Side-chain recognition between a minibinder and CopG

The target is the CopG protein from Cyanophyceae, or possibly one domain of it. Its binding site is formed mostly by loops, with a few residues from helices, and the binder is a miniprotein of 87 residues.

Target sequence: MPPVAAIPVPAVVSAYRSPSCGCCKGWLDHLRQAGFTVKDYVTSNLASIKQRYGVPPQLQSCHTARIGGYTVEGHIPVSAIQRLLKERPQVAGIAVPGMPLGSPGMESPFKTESYTVFTFTESGRTQAFQTVEGDG

Starting binder: KKKFNWERDFRRAVHMMNAYFLFYVDEYGRRGGLRELKSLLREMYRYYDMSDRDLRRFVRDMIREMRLSRRDAREILRELERMLANR

Predicted structure:
């Protein structure tokens, strides 16, 4: 039987966010524009989702998503998600901690911050994956 | 300094400020969230060429759009007066 052709971008993102988090809708729009199908789950149990998928406390953000067998935490650029899915490193996921000004869904008209996309493993080890430079 | 465009910039700035505030309230508590919001107001004021009237309008409209409590609004209004006094 021939191998299944590699698909560079999975069709489905399962995103989990609290009811009070409106900013992640903008992030989800970036994913839709890139061709992902987005399932947007509003939950009061976001902390247990982060625990279930092993998101290290220091990397946590306002929303958590599942894409292609990976956890994607926070306002991560589509380019980092595409790289993750292409390279398929032996990690649990990637994260951008907090809500950096200028990140996707946190567009800022007057200030942008530098931030790093980190990989994280099930054991909690982290490593820089992609850096985005702000105007400061 | 850049010119502030009310039609393009107001809602974008306030949306971002609200998201930032709520996240840092969760992270640091109410006072920490207010500290971060005040810092953003100062950065915005430094970036844009705003008259006293424009700054007062921005803060009033921001308080309304973010639905800040009366207590939090008073703290932000005190910061506004400090900013205006330091001209």

Every structure described here, and every gain, loss or lack of change, is computed rather than measured. Each variant is made from the running best, initially the starting binder, and compared with it.

The first variant changes Met44 to His in the binder's second helix, where methionine rests against target Phe110. The predicted effect is negative. No reliable bound arrangement emerges, but the more polar histidine may be a poorer partner for a phenyl ring.

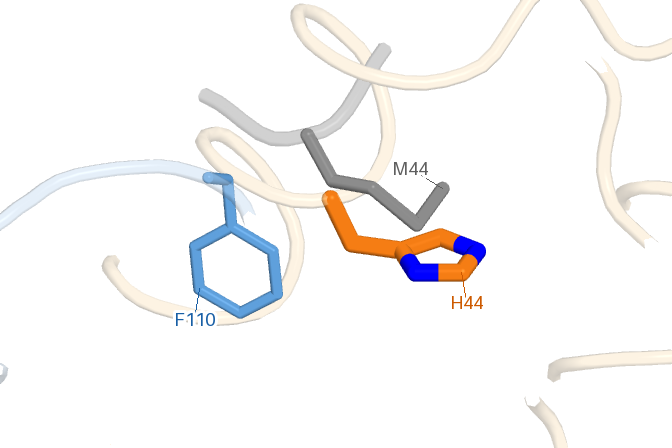
Met44 to His beside target Phe110, with the old side chain gray, the new one orange and the target blue. Throughout, dashed lines are the polar contacts of just the one model drawn; the discussion ignores those that don't recur across predictions.

Mutating Met44 to Trp offers the same Phe110 a large aromatic neighbor. Here too the predicted effect is negative, and the binder's placement is uncertain. Taken with histidine, this suggests that a flexible nonpolar chain fits here better than a rigid ring.

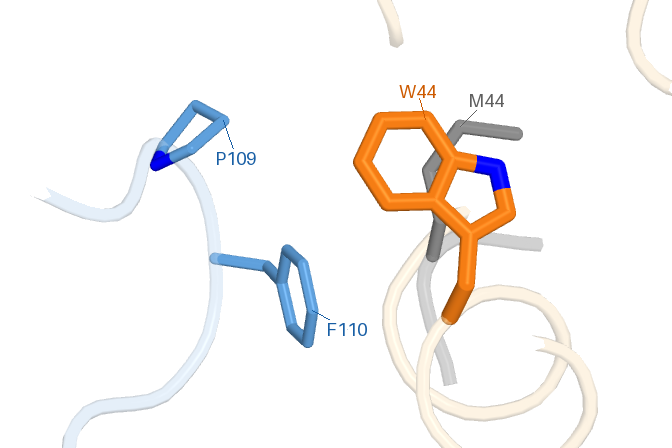
Met44 to Trp, with target Pro109 and Phe110.

In the binder's first helix, Ala19 to Tyr replaces a methyl group that touches target Cys23. The predicted effect is strongly negative. The complex cannot be modelled with confidence, plausibly because the ring needs more room than the surface allows.

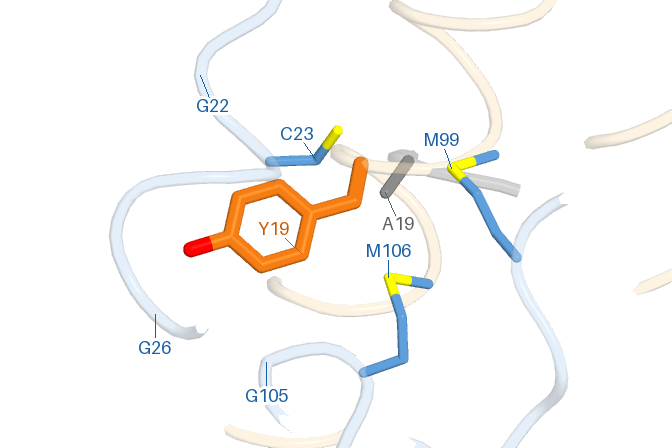
Ala19 to Tyr, near target Cys23, Met99 and Met106.

One turn along, Phe23 to Leu alters a binder residue that lies against target Ser61, Cys62, Gly98 and Met99. A strongly negative effect is predicted, with no dependable binding geometry. Leucine is also hydrophobic, so the reach and flat face of phenylalanine probably matter.

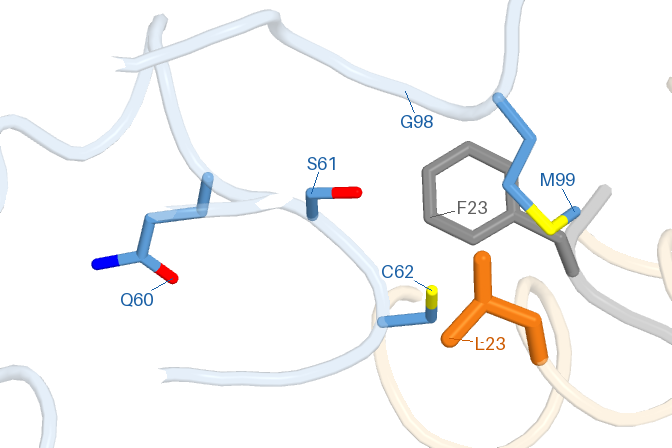
Phe23 to Leu, with target Ser61, Cys62, Gly98 and Met99.

Ala19 to Lys puts a long, flexible, charged chain where the binder's methyl meets target Cys23. Its predicted effect is negative, and the binder again lacks a well-defined position. Crowding is a likely cause, perhaps milder than with tyrosine because lysine can bend away.

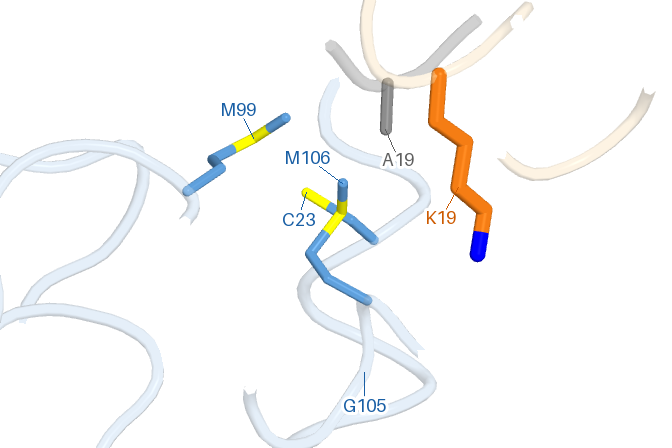
Ala19 to Lys, near target Cys23, Met99 and Met106.

Met16 to Val shortens a first-helix side chain that sits among target Leu101, Met106, Ser108 and Phe110. The predicted effect is strongly positive, and this variant becomes the running best. Valine keeps all those partners, while binder Ala13 gains contact with Phe110 and binder His15 forms a hydrogen bond to the backbone of target Gly105. The compact side chain seems to let the helix settle closer.

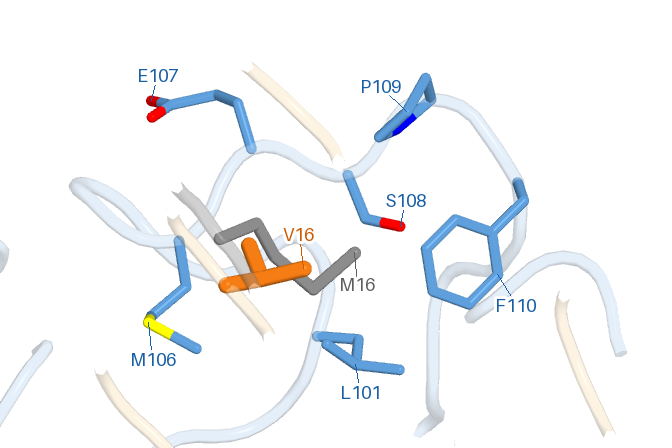
Met16 to Val, among target Leu101, Met106, Ser108 and Phe110.

Val16 to Leu adds a carbon within that same cluster of target residues. The effect is predicted to be negative. Leucine reaches the same partners, but the binder's His15 hydrogen bond disappears, and its Ala13 and Met17 lose touch with target Phe110. A longer residue may prop the surfaces apart even while making good contacts of its own.

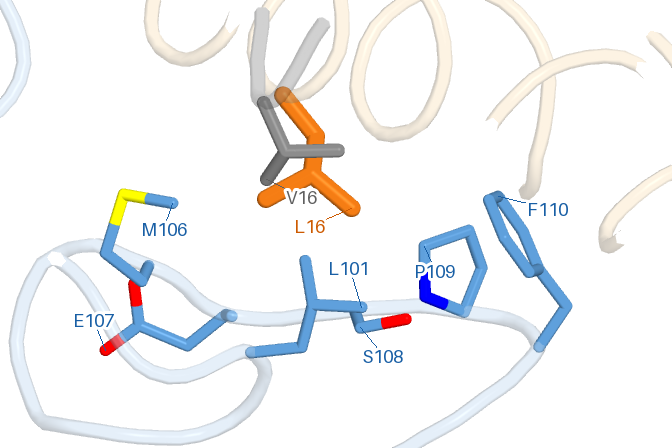
Val16 to Leu, among target Leu101, Met106, Ser108 and Phe110.

Farther along the first helix, Glu27 to Arg reverses the charge of a residue with no lasting target contact. The predicted effect is positive, and the mutation joins Val16 in the running best. Arginine forms a hydrogen bond to the backbone of target Pro57, and binder Glu43 gains contact with Phe110. The likely advantage is that arginine can donate a hydrogen bond to a backbone carbonyl, which glutamate cannot.

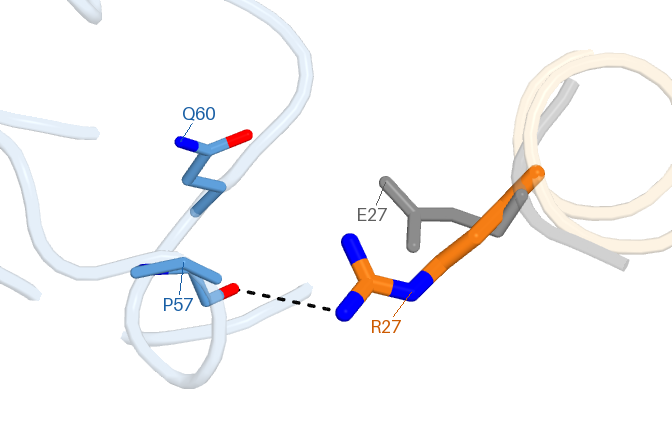
Glu27 to Arg, with target Pro57 and Gln60.

Val16 to Trp introduces a double ring where valine meets target Leu101, Met106, Ser108 and Phe110. This has a strongly negative predicted effect and leaves no convincing model of the complex. Together with methionine and leucine, it points to a tight size limit.

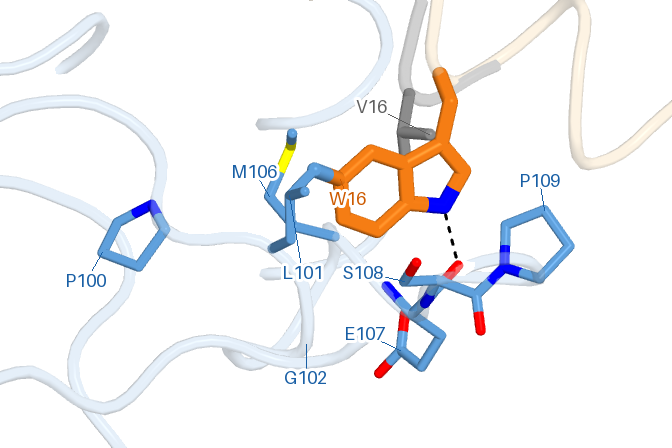
Val16 to Trp, near target Leu101, Met106 and Ser108.

On the binder's second helix, Leu40 to Val trims a side chain that touches target Leu101. The predicted effect is negative. Valine contacts Phe110 instead, binder Glu43 loses Phe110, and binder His15 loses both its contact with target Cys23 and its hydrogen bond to Gly105. Valine may be too short to reach Leu101, allowing the binder to shift.

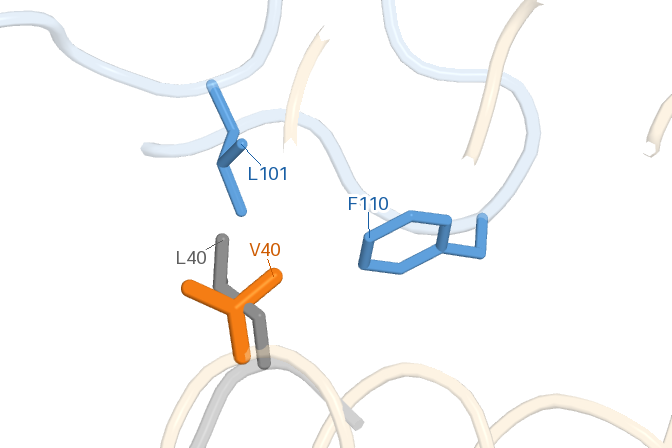
Leu40 to Val, with target Leu101 and Phe110.

Tyr48 to Phe removes the hydroxyl from a binder loop residue that leans on target Phe110 and forms a hydrogen bond to the backbone of Pro109. The predicted effect is neutral, so the running best keeps tyrosine. Phenylalanine touches both Pro109 and Phe110, and binder Leu40 gains contact with Phe110. Either the hydrogen bond contributes little or the added packing offsets its loss.

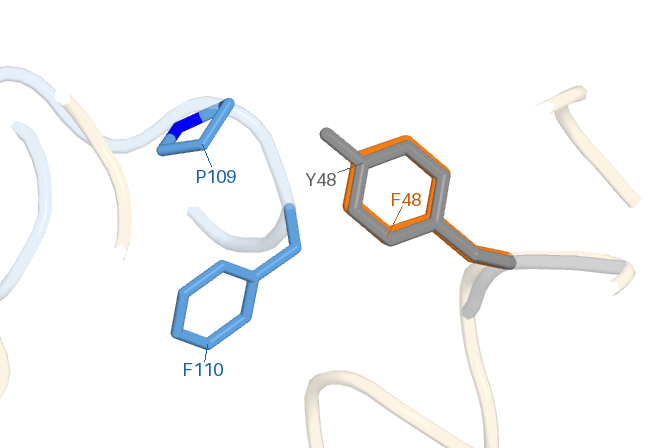
Tyr48 to Phe, with target Pro109 and Phe110.

Phe23 to Asn substitutes a small amide for the binder ring spanning target Ser61, Cys62, Gly98 and Met99. A negative effect is predicted. Asparagine retains only Met99, which binder Tyr24 now also touches. Elsewhere, binder His15 parts from Cys23, Glu43 parts from Phe110, and Tyr20 loses a hydrogen bond to target Glu113. The ring probably steadies the interface beyond its own patch.

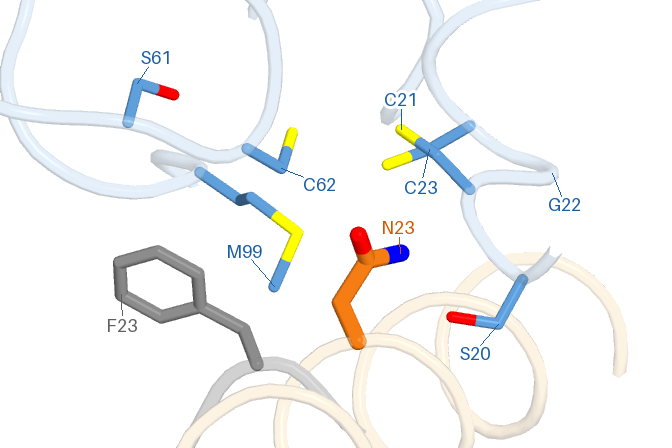
Phe23 to Asn, near target Cys23, Ser61, Cys62 and Met99.

Leu40 to Phe enlarges the binder side chain next to target Leu101. The predicted effect is strongly negative. The ring touches both Leu101 and Phe110, and binder Tyr47 gains a hydrogen bond to the Phe110 backbone. However, binder Ala13 and Val16 lose Phe110, and Val16 also loses Ser108. Extra contact on the second helix apparently comes at the expense of the first.

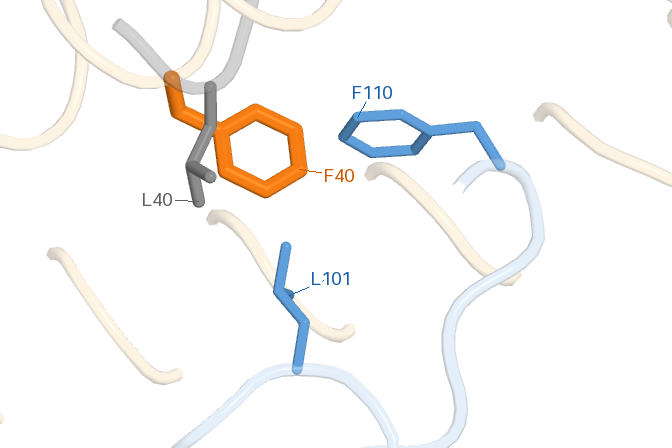
Leu40 to Phe, with target Leu101 and Phe110.

Arg12 to Val makes a first-helix residue that lies against target Pro109 short and uncharged. Its predicted effect is negative. Valine still touches the proline, but binder Asp9 no longer does, and binder His15 loses its links to Cys23 and Gly105. Arginine's length, or its greater tendency to form a helix, may help position these neighbors.

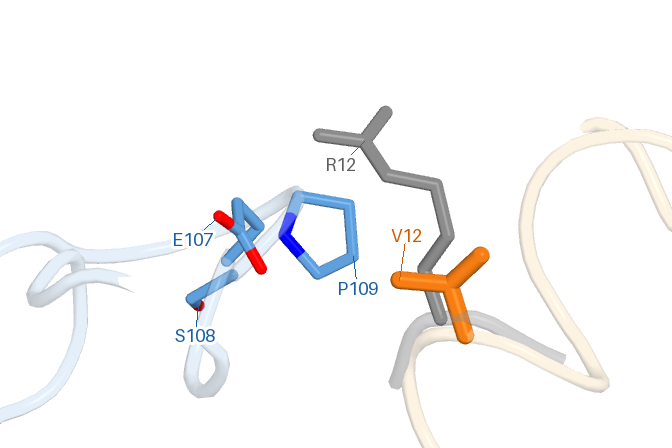
Arg12 to Val, with target Glu107, Ser108 and Pro109.

Phe23 to Ser places a small hydroxyl-bearing side chain where the ring meets target Ser61, Cys62, Gly98 and Met99. The effect is predicted to be strongly negative. Only the Met99 contact survives, again shared with binder Tyr24, while binder His15, Val16 and Tyr20 lose their links to Cys23, Phe110 and Glu113, respectively. Loss of the ring's broad surface is the likely cause, though the contacts do not explain why asparagine is tolerated better than both serine and leucine.

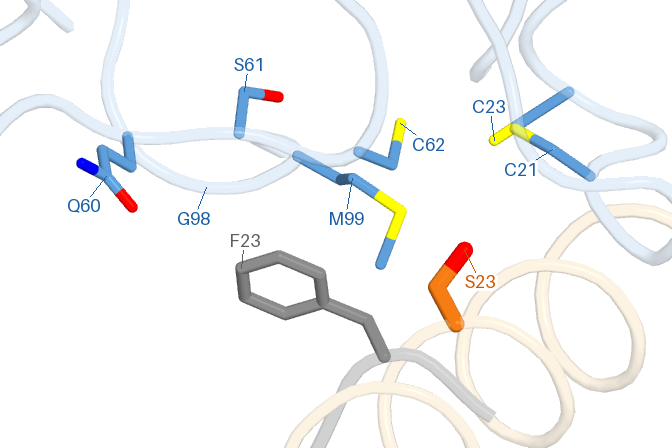
Phe23 to Ser, with target Ser61, Cys62, Gly98 and Met99.

Glu43 to Phe changes a second-helix residue that touches target Phe110 and Lys111 and forms a salt bridge with the lysine. The predicted effect is negative. Phenylalanine keeps both neighbors but cannot form the salt bridge. Binder His15 also loses Cys23 and Gly105, and binder Leu40 loses Leu101. Charge pairing appears more useful here than added nonpolar surface.

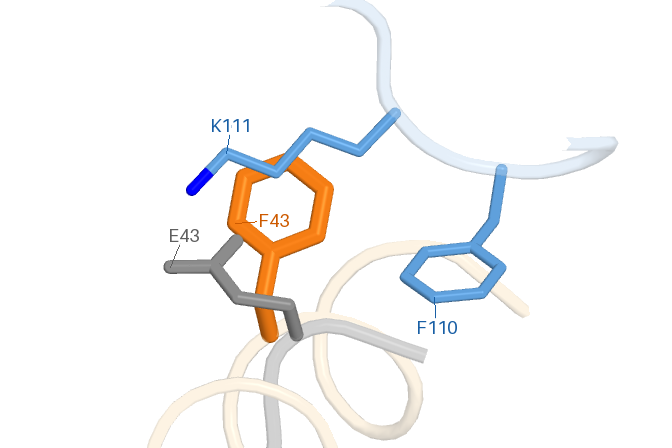
Glu43 to Phe, with target Phe110 and Lys111.

Tyr20 to Arg replaces a first-helix ring that lies against target Met99, Leu101 and Met106 and forms hydrogen bonds to the Met99 backbone and Glu113. The predicted effect is positive, and the mutation is carried forward. Arginine preserves the packing and the backbone hydrogen bond and makes a salt bridge with Glu113, although binder Leu40 loses Leu101. Its hydrocarbon stem probably stands in for the ring while its charged tip complements the glutamate.

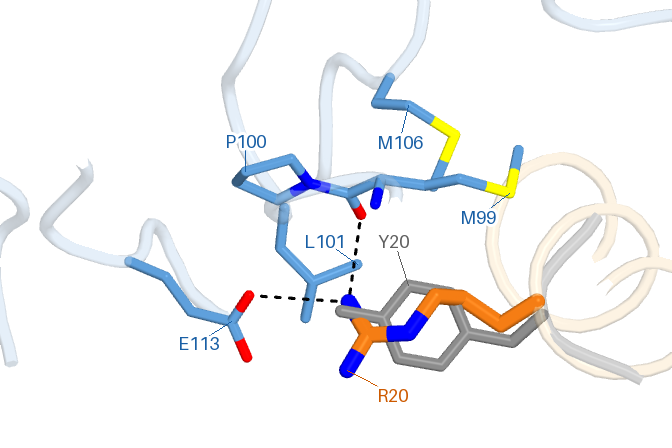
Tyr20 to Arg, with target Met99, Leu101, Met106 and Glu113.

The best design overall combines Met16 to Val, Glu27 to Arg and Tyr20 to Arg. Relative to the start, their joint predicted effect is strongly positive, and the interface is modelled with confidence.

Final binder: KKKFNWERDFRRAVHVMNARFLFYVDRYGRRGGLRELKSLLREMYRYYDMSDRDLRRFVRDMIREMRLSRRDAREILRELERMLANR

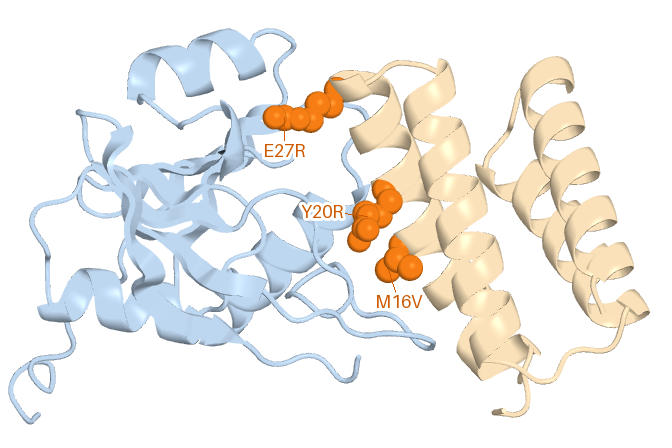
The final complex, with the target pale blue, the binder pale orange and the mutated side chains Val16, Arg20 and Arg27 as orange spheres.

For this target, the predictions favor a first helix that lies close to the surface. They prefer a compact valine at binder position 16, a small alanine at 19 against target Cys23, and a phenylalanine ring at 23 spanning target Ser61, Cys62, Gly98 and Met99. Arginine suits position 12 beside target Pro109, position 20 opposite Glu113, and position 27 within reach of the Pro57 backbone.

Around target Phe110, they favor a medium-sized leucine at binder position 40, a flexible methionine at 44 and a glutamate at 43 to pair with target Lys111, while tyrosine and phenylalanine serve about equally at 48. They disfavor bulk at 16 or 19, loss of the ring at 23, valine at 12 or 40, and the ring-bearing replacements tried at 40, 43 and 44.